How can a small protein hold on to a surface made mostly of loops, where oily side chains sit beside charges and exposed backbone? Covering the oily parts can pay, but any polar group buried along the way needs a partner to replace the water it loses. That was the problem posed by this site on a TerD domain-containing protein from a Deltaproteobacteria bacterium.

The target sequence was: MRRVATLLFFAFAARGAAESLHTEAAGIRFAVPRDWSRVPAPSDVRAAQYRIPRAAGDGEDGELVLFFFGKGQGGSAEDNLTRWYAQFTRPDGRASRDAATVTSRTVRGLRITAVDLPGTYLGGTPGSAPRPGFRLLAAVVEGEGGPWFFKAVGPSATIGAAKPGFEALLDSLQPHP

The starting design, a 63-residue minibinder, was: MDVRNGSPRRKVAVLVFLFRRARRRRGLDRRAARREAFRVASLDFGMIADDLDRLSGAFRRAV

Folding the sequences together gives this model.
């Protein structure tokens, strides 16, 4: 029983990487899962925007946005983590930072600070109702031509299912001269 | 990028940034670039109508 489940898991994980499309925006190349559809960005500070298909039982799709404010613009990794923390509250009233998992990696000379943050989402259009049961996966990407900011947000199950694809996207990052 | 809890100076800095970007990248005239800066500040930076009303004078002086 365990041996069969293990083999299926490894085979599926290997195929997941082959199911992505390579693309580029704002001087950075990245791979996006094929089932995340590109949509028109509503502002030019959003270099690219994708719909993340909802998991069964969720009432809305997730969203991935690539923000680019210009070379050297957008603030530090800590500035952006602080801003993302401010977009969430916790049902127990504790600081949203205490629910965050922050990781770092370097990929092809790019320094990546990533955050995984669950909670009640206050962001989106000002005045919109808080959204409980949400999750953010975001990254600050620093290096030549940057910084770049990836933000994936949506219902918790949807973003949980999207996490392998988001991590693969980060591992695919490449500067584009 | 959300600045809803930011200082008035930080909010004006975002508006100036968005105005200059709209002028440079889209060639908008000054009036259109101000409108675009307010639109994007609301959409992507979490500024509410009351913020934009309060900061209008300081923003105009800065651009």
């Amino acid at each position: 029983m365990r041996r069969v489940a293990t083999l299926l898991f490894f085979a599926f994980a290997a195929r997941g990487a082959a199911e992505s499309l390579h693309t580029e925006a704002a001087g950075i190349r990245f791979a996006v899962p094929r089932d995340w559809s590109r949509v028109p960005a509503p502002s030019d500070v959003r270099a690219a925007q994708y719909r993340i298909p909802r998991a069964a039982g969720d009432g809305e799709d997730g969203e991935l946005v690539l923000f680019f404010f210009g070379k050297g613009q957008g603030g530090s990794a800590e500035d952006n983590l602080t801003r993302w923390y401010a977009q969430f509250t916790r049902p127990d009233g504790r600081a949203s930072r205490d629910a965050a998992t922050v990781t770092s990696r370097t990929v092809r000379g790019l320094r990546i600070t990533a955050v995984d943050l669950p909670g009640t989402y206050l962001g989106g259009t000002p005045g919109s109702a808080p959204r409980p049961g949400f999750r953010l996966l975001a990254a600050v990407v620093e290096g030549e031509g940057g910084p770049w900011f990836f933000k994936a947000v949506g219902p918790s199950a949807t973003i949980g299912a999207a996490k392998p694809g988001f991590e693969a996207l980060l591992d695919s990052l490449q500067p584009h001269p | 990028m959300d600045v809803r809890n930011g200082s008035p100076r930080r909010k004006v800095a975002v508006l100036v940034f968005l105005f200059r970007r709209a002028r440079r990248r889209r060639g908008l005239d000054r009036r259109a670039a101000r409108r675009e800066a307010f639109r994007v500040a609301s959409l992507d930076f979490g500024m509410i109508a009351d913020d934009l009303d309060r900061l209008s004078g300081a923003f105009r002086r800065a651009v």

Nothing here was measured in an experiment: the structures and the effects on binding were all computational predictions.

At the outset, the binder's first helix laid Phe17 against target Phe69 and offered Arg21 and Arg25 to target Asp44. Its second helix met the target's Pro42 to Arg46 loop and the rings of Phe67 and Phe69. Both chains had an Asp44, so I will always say whose I mean. Every mutation was in the binder, and each variant was compared with the running best, initially the starting design.

## Variant 1: positions 43 and 48

We began with Leu43Glu and Ile48Ala, and predicted affinity fell steeply. Leu43 had rested against target Pro42, while Ile48 grazed target Pro126. The variant could not be placed reliably on the target, so its new contacts were unknown. A charged glutamate was plausibly a poor partner for a nonpolar proline ring, though the shorter alanine might have contributed.

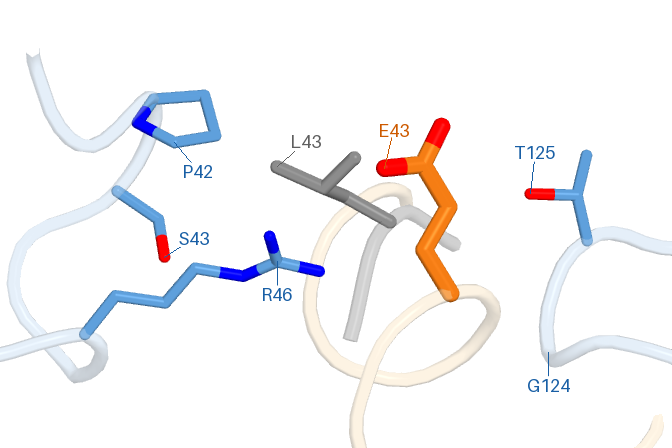
Leu43Glu near target Pro42, Ser43 and Arg46, with the old side chain gray, the new one orange and target residues blue. Only one of the repeated predictions is pictured each time, with dashes for its possible hydrogen bonds; the text counts only contacts that most of the models share.

## Variant 2: positions 2 and 39

Asp2Asn with Arg39Ser gave a large predicted loss. Asp2 had no consistent partner, but Arg39 had hydrogen-bonded to the backbone of target Pro42. No dependable binding arrangement emerged, perhaps because serine was too short to reach that backbone.

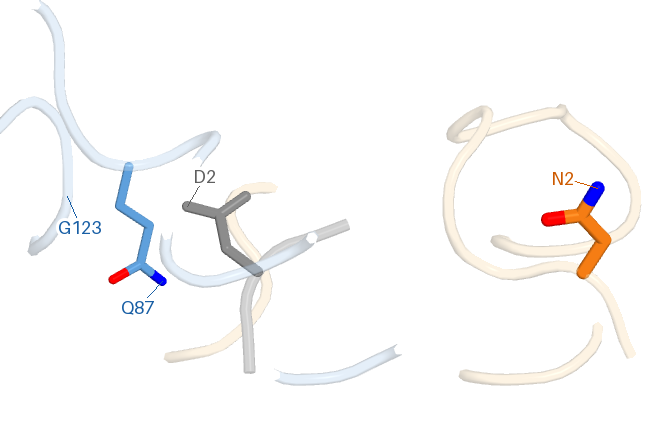
Asp2Asn, overlaid on the earlier pose, near target Gln87 and Gly123.

## Variant 3: positions 8 and 44

Next came Pro8Glu and Asp44Glu, which were expected to reduce affinity sharply. Pro8 had made no lasting contact. Binder Asp44, however, had hydrogen-bonded to target Ser43, formed a salt bridge with Arg46, and nestled against Val45 and Phe67. Glutamate kept the charge but added a carbon, which may have spoiled that fit; the variant's position on the target was too uncertain to tell.

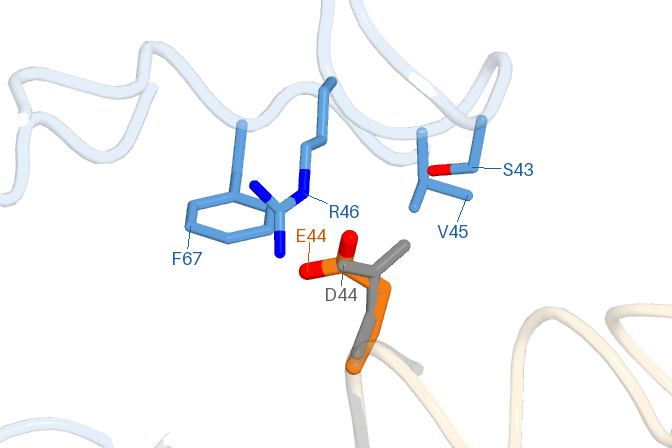
Binder Asp44Glu, overlaid on the earlier pose, among target Ser43, Val45, Arg46 and Phe67.

## Variant 4: positions 40 and 44

With Val40Ile and Asp44Ile, the modelled interface deteriorated badly, leaving no trustworthy pose. Val40 had sat against target Ser43, where isoleucine would need more room. At binder position 44, isoleucine could neither hydrogen-bond to that serine nor pair with target Arg46, a likely cost.

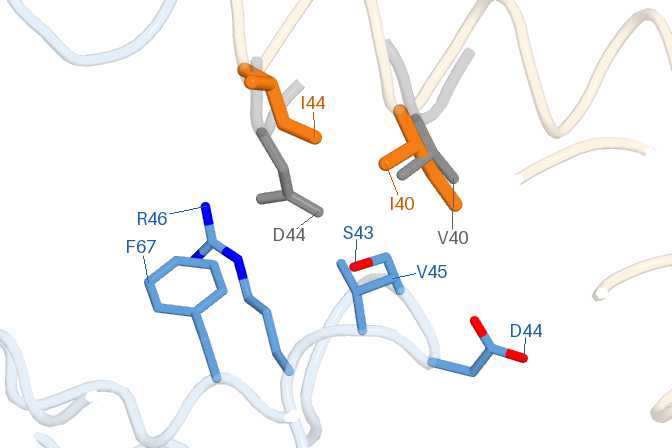
Binder Asp44Ile and Val40Ile, overlaid on the earlier pose, beside target Ser43 to Arg46 and Phe67.

## Variant 5: positions 40 and 48

Pairing Val40Ile with Ile48Thr brought a heavy predicted loss. One mutation added bulk against target Ser43; the other put a smaller, more polar residue near target Pro126. Crowding at the serine was a possible cause, but without a credible complex the two effects could not be separated.

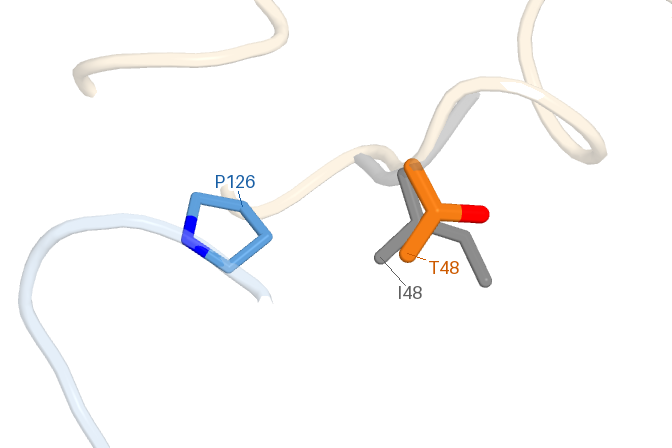
Ile48Thr, overlaid on the earlier pose, near target Pro126.

## Variant 6: positions 18 and 43

Leu18Trp and Leu43Ala sent predicted affinity far down, and the binder found no convincing placement. Leu18 had only brushed target Val45, and tryptophan's large ring may not have fitted there. Alanine, meanwhile, would have removed most of the surface that Leu43 presented to target Pro42.

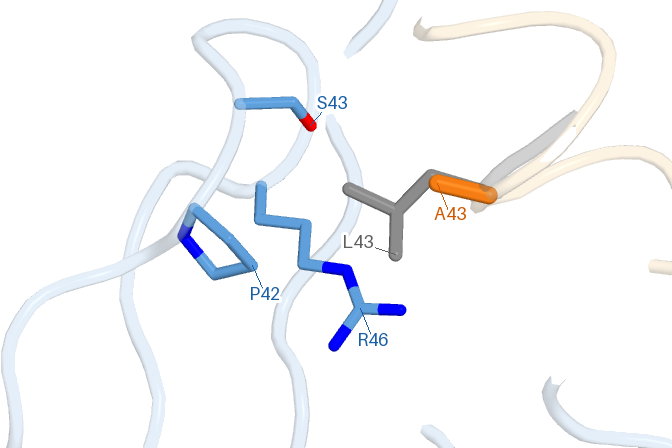
Leu43Ala, overlaid on the earlier pose, near target Pro42, Ser43 and Arg46.

## Variant 7: positions 39 and 40

The combination of Arg39Ala and Val40Ile was expected to reduce affinity greatly. Alanine's side chain could not replace arginine's hydrogen bond to the target Pro42 backbone, and isoleucine again added bulk beside target Ser43. Either could have explained why the pose became uncertain.

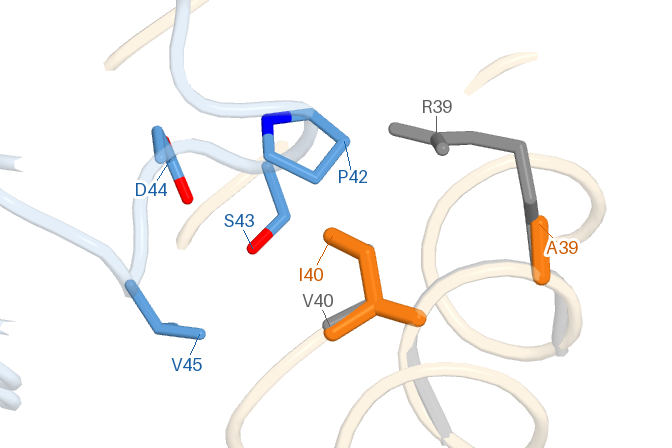
Val40Ile and Arg39Ala, overlaid on the earlier pose, along target Pro42 to Val45.

## Variant 8: positions 1 and 25

For Met1Asn and Arg25His, the predicted loss was severe, with no reliable complex to inspect. Met1 had made glancing contact with target Gly74, and asparagine made that tip more polar. Arg25 had formed a salt bridge with target Asp44, which the shorter, mostly uncharged histidine was unlikely to reproduce.

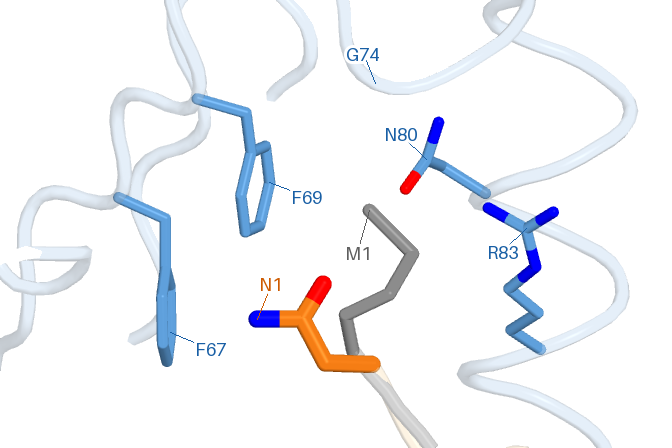
Met1Asn, overlaid on the earlier pose, near target Phe67, Phe69, Gly74, Asn80 and Arg83.

## Variant 9: positions 2 and 44

When Asp2Glu was joined by Asp44Ser, predicted affinity dropped a long way and the binding arrangement was left unresolved. The first mutation was conservative, at a residue without a steady partner. Suspicion therefore fell on the second: serine could still hydrogen-bond, but had no charge for target Arg46.

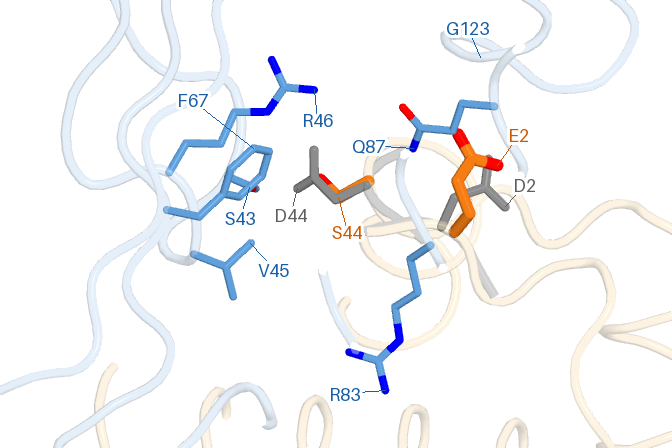
Binder Asp44Ser and Asp2Glu, overlaid on the earlier pose, with target Ser43, Val45, Arg46, Phe67, Arg83, Gln87 and Gly123.

## Variant 10: positions 17 and 48

Phe17Arg together with Ile48Thr caused the modelled interface to deteriorate drastically. Phe17 had packed against target Phe69, one aromatic ring on another, while Ile48 scarcely met target Pro126. Bringing a charge to that hydrophobic contact was the likelier trouble, though no firm pose showed it.

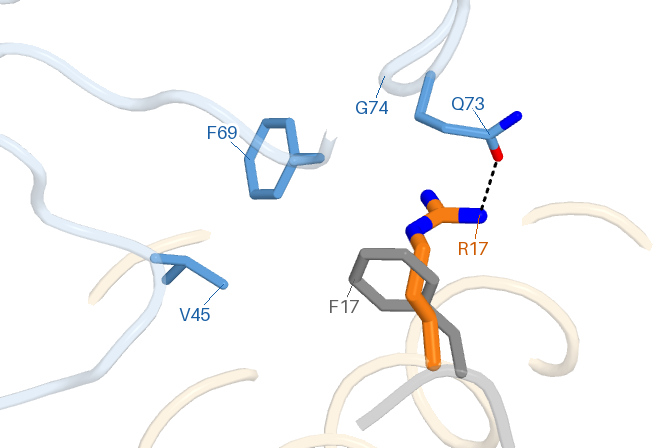
Phe17Arg near target Val45, Phe69, Gln73 and Gly74.

## Variant 11: positions 39 and 46

Arg39Met and Gly46Thr produced a major predicted loss, and the binder could not be positioned with confidence. Methionine was long but could not donate arginine's hydrogen bond to target Pro42. Gly46 had no regular target contact, yet a branched threonine might have strained the loop leaving the second helix. The starting design remained the running best.

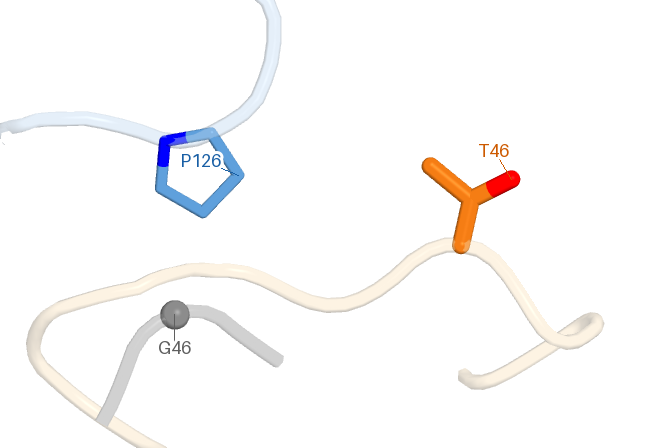
Gly46Thr, overlaid on the earlier pose, near target Pro126.

## Variant 12: positions 1 and 21

With Met1Val and Arg21Leu, predicted affinity rose. Valine skimmed target Gly74, much as methionine had. Arg21 had been busy, forming a salt bridge with target Asp44, hydrogen-bonding to the backbone there and at Phe68 and Phe69, and packing against Val45 and Phe69. Leu21 simply leaned on target Asp44, while binder Phe17 gained contact with target Val45.

Why might giving up those bonds help? Burying arginine costs hydration, and leucine may have avoided that cost while letting Phe17 settle closer. The mutations came together, however, so neither could take sole credit. Both were carried into the new running best.

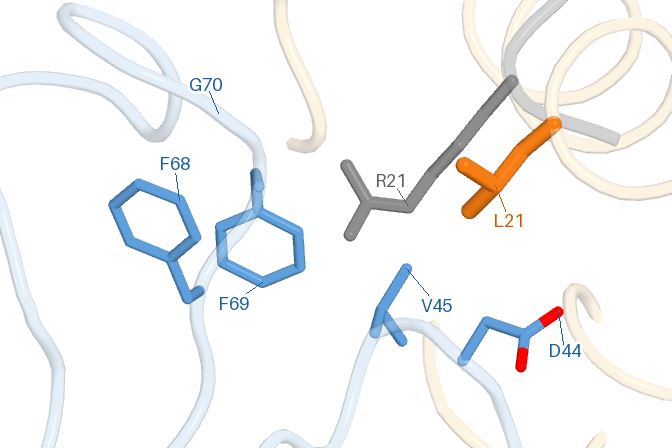
Arg21Leu beside target Asp44, Val45, Phe68, Phe69 and Gly70.

## Variant 13: positions 10 and 48

On that background, Arg10Glu and Ile48Thr were expected to enhance affinity. Position 10 had no steady target contact before or after. Ile48 had by now lost its touch with the target, whereas Thr48 packed against target Pro126. Threonine may have suited an exposed loop while still offering the proline a methyl group, and the charge reversal may have helped this arginine-rich binder indirectly.

Ile48Thr had also appeared in two large predicted losses, so its effect apparently depended on, or was outweighed by, the changes around it. Both mutations joined the running best.

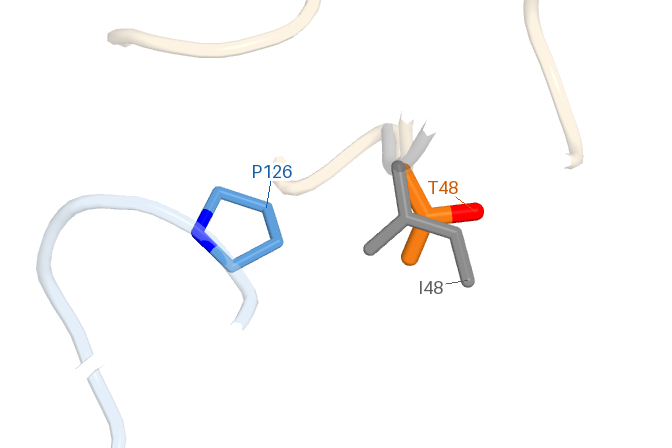
Ile48Thr beside target Pro126.

## Variant 14: positions 21 and 47

We then came to Leu21Glu and Met47Pro, for which predicted affinity plunged and no clear pose survived. Leu21 had lain against target Asp44, where glutamate would bring like charges together. Met47 had only grazed target Pro126, but proline could have distorted the binder's loop.

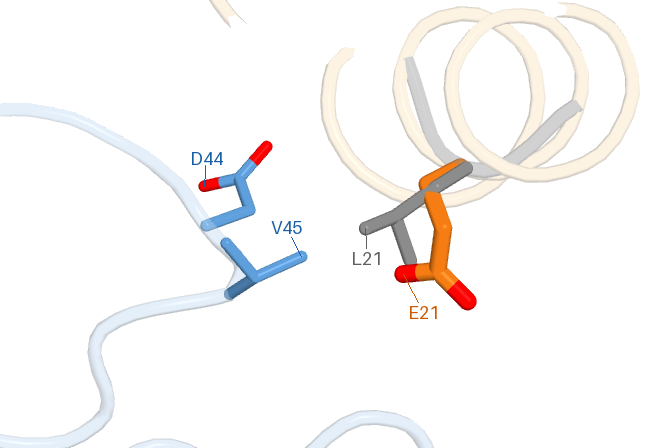
Leu21Glu, overlaid on the earlier pose, near target Asp44 and Val45.

## Variant 15: positions 1 and 44

Val1Leu and Asp44Glu gave a clear predicted loss. In the running best, Val1 had come to sit among target Phe69, Gly74, Asn80 and Arg83; leucine kept only Arg83. Binder Glu44 retained the hydrogen bond to target Ser43 and the salt bridge to Arg46, but lost Phe67. Elsewhere, binder Asp2 lost its hydrogen bonds with target Arg83 and Gln87, and Phe17 left target Val45. Each new side chain was just one carbon larger, which suggested that shape mattered even when the chemistry was preserved.

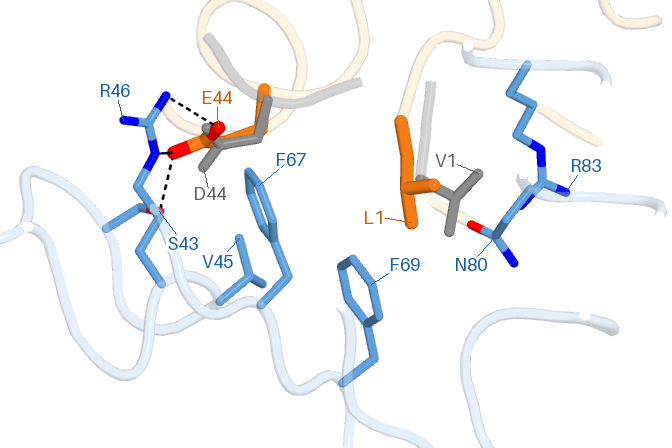
Binder Asp44Glu and Val1Leu with target Ser43, Val45, Arg46, Phe67, Phe69, Asn80 and Arg83.

## Variant 16: positions 25 and 40

Arg25Leu and Val40Ala were expected to reduce affinity drastically, and the complex became uncertain. Arg25 by then only brushed target Asp44, though its charge may still have helped. Alanine would have thinned Val40's packing against target Ser43. Together with the Val40Ile variants, this hinted that valine's size suited the spot, although it was never changed alone.

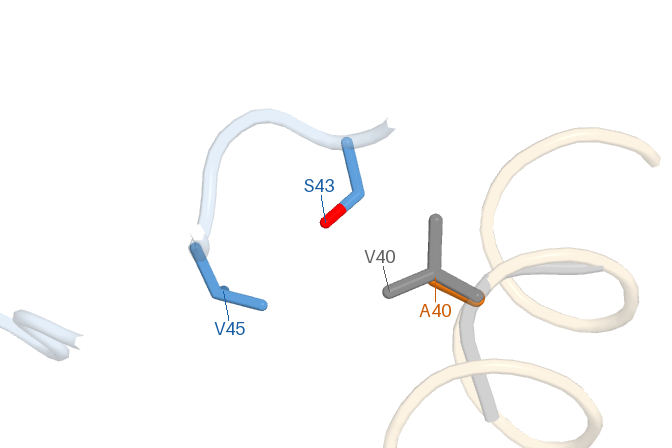
Val40Ala, overlaid on the earlier pose, near target Ser43 and Val45.

## Variant 17: positions 43 and 44

Under Leu43Pro and Asp44Ala, the modelled interface deteriorated severely, and the binder adopted a different pose. Position 43 moved from target Pro42 to Gln73, and Ala44 kept no steady contact. Proline probably disturbed the second helix just as alanine removed the carboxylate that had engaged target Ser43 and Arg46.

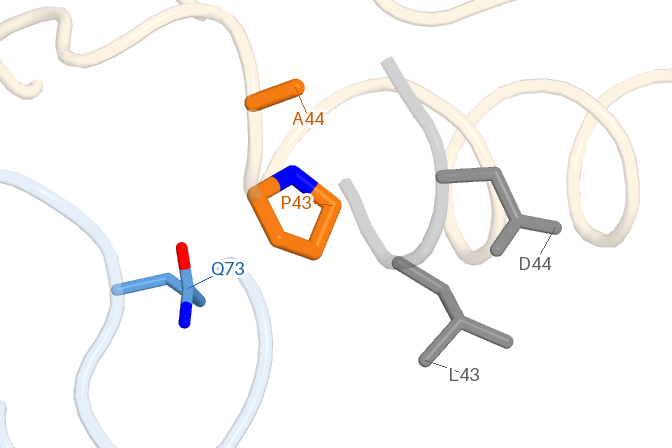
Binder Asp44Ala and Leu43Pro, with the old binder overlaid on the new pose, and target Gln73.

## What the predictions favored

The overall best was variant 13, carrying Met1Val, Arg10Glu, Arg21Leu and Ile48Thr. It showed a large predicted gain over the start, and its interface was modelled with confidence.

Its sequence was: VDVRNGSPREKVAVLVFLFRLARRRRGLDRRAARREAFRVASLDFGMTADDLDRLSGAFRRAV

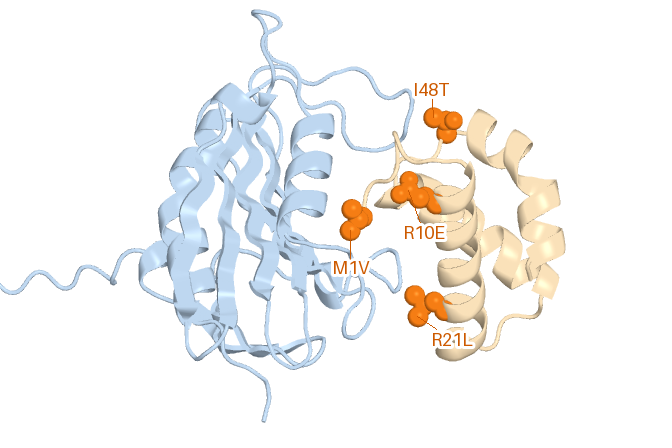
The final complex, with the target pale blue, the binder pale orange and side chains that differ from the start as orange spheres.

So what did this target want? Mutations always came in pairs, so the preferences at single positions were inferences. On the second helix, the predictions favored a short acidic residue, binder Asp44, against target Ser43 and Arg46. Around it they favored Arg39 as a hydrogen-bond donor to the Pro42 backbone, a compact Val40 against Ser43, and a hydrophobic Leu43 on Pro42.

Target Phe69 was covered by the aromatic rings of binder Phe17 and Phe45. Neutral Leu21 lay against target Asp44, whose salt bridge now came from binder Arg26. At the edges, a small Val1 fitted beside target Phe69 and Arg83, Asp2 hydrogen-bonded to target Arg83 and Gln87, Arg4 reached the target Leu122 backbone, and Thr48 met target Pro126.

The predictions disfavored variants that lengthened or neutralized binder Asp44, resized Val40, replaced Arg25 or Arg39, placed a charge at 17, 21 or 43, or put proline in the second helix. They favored preserving that helix's close fit, with well-sized nonpolar side chains over the target's oily patches and charges where a partner could meet them.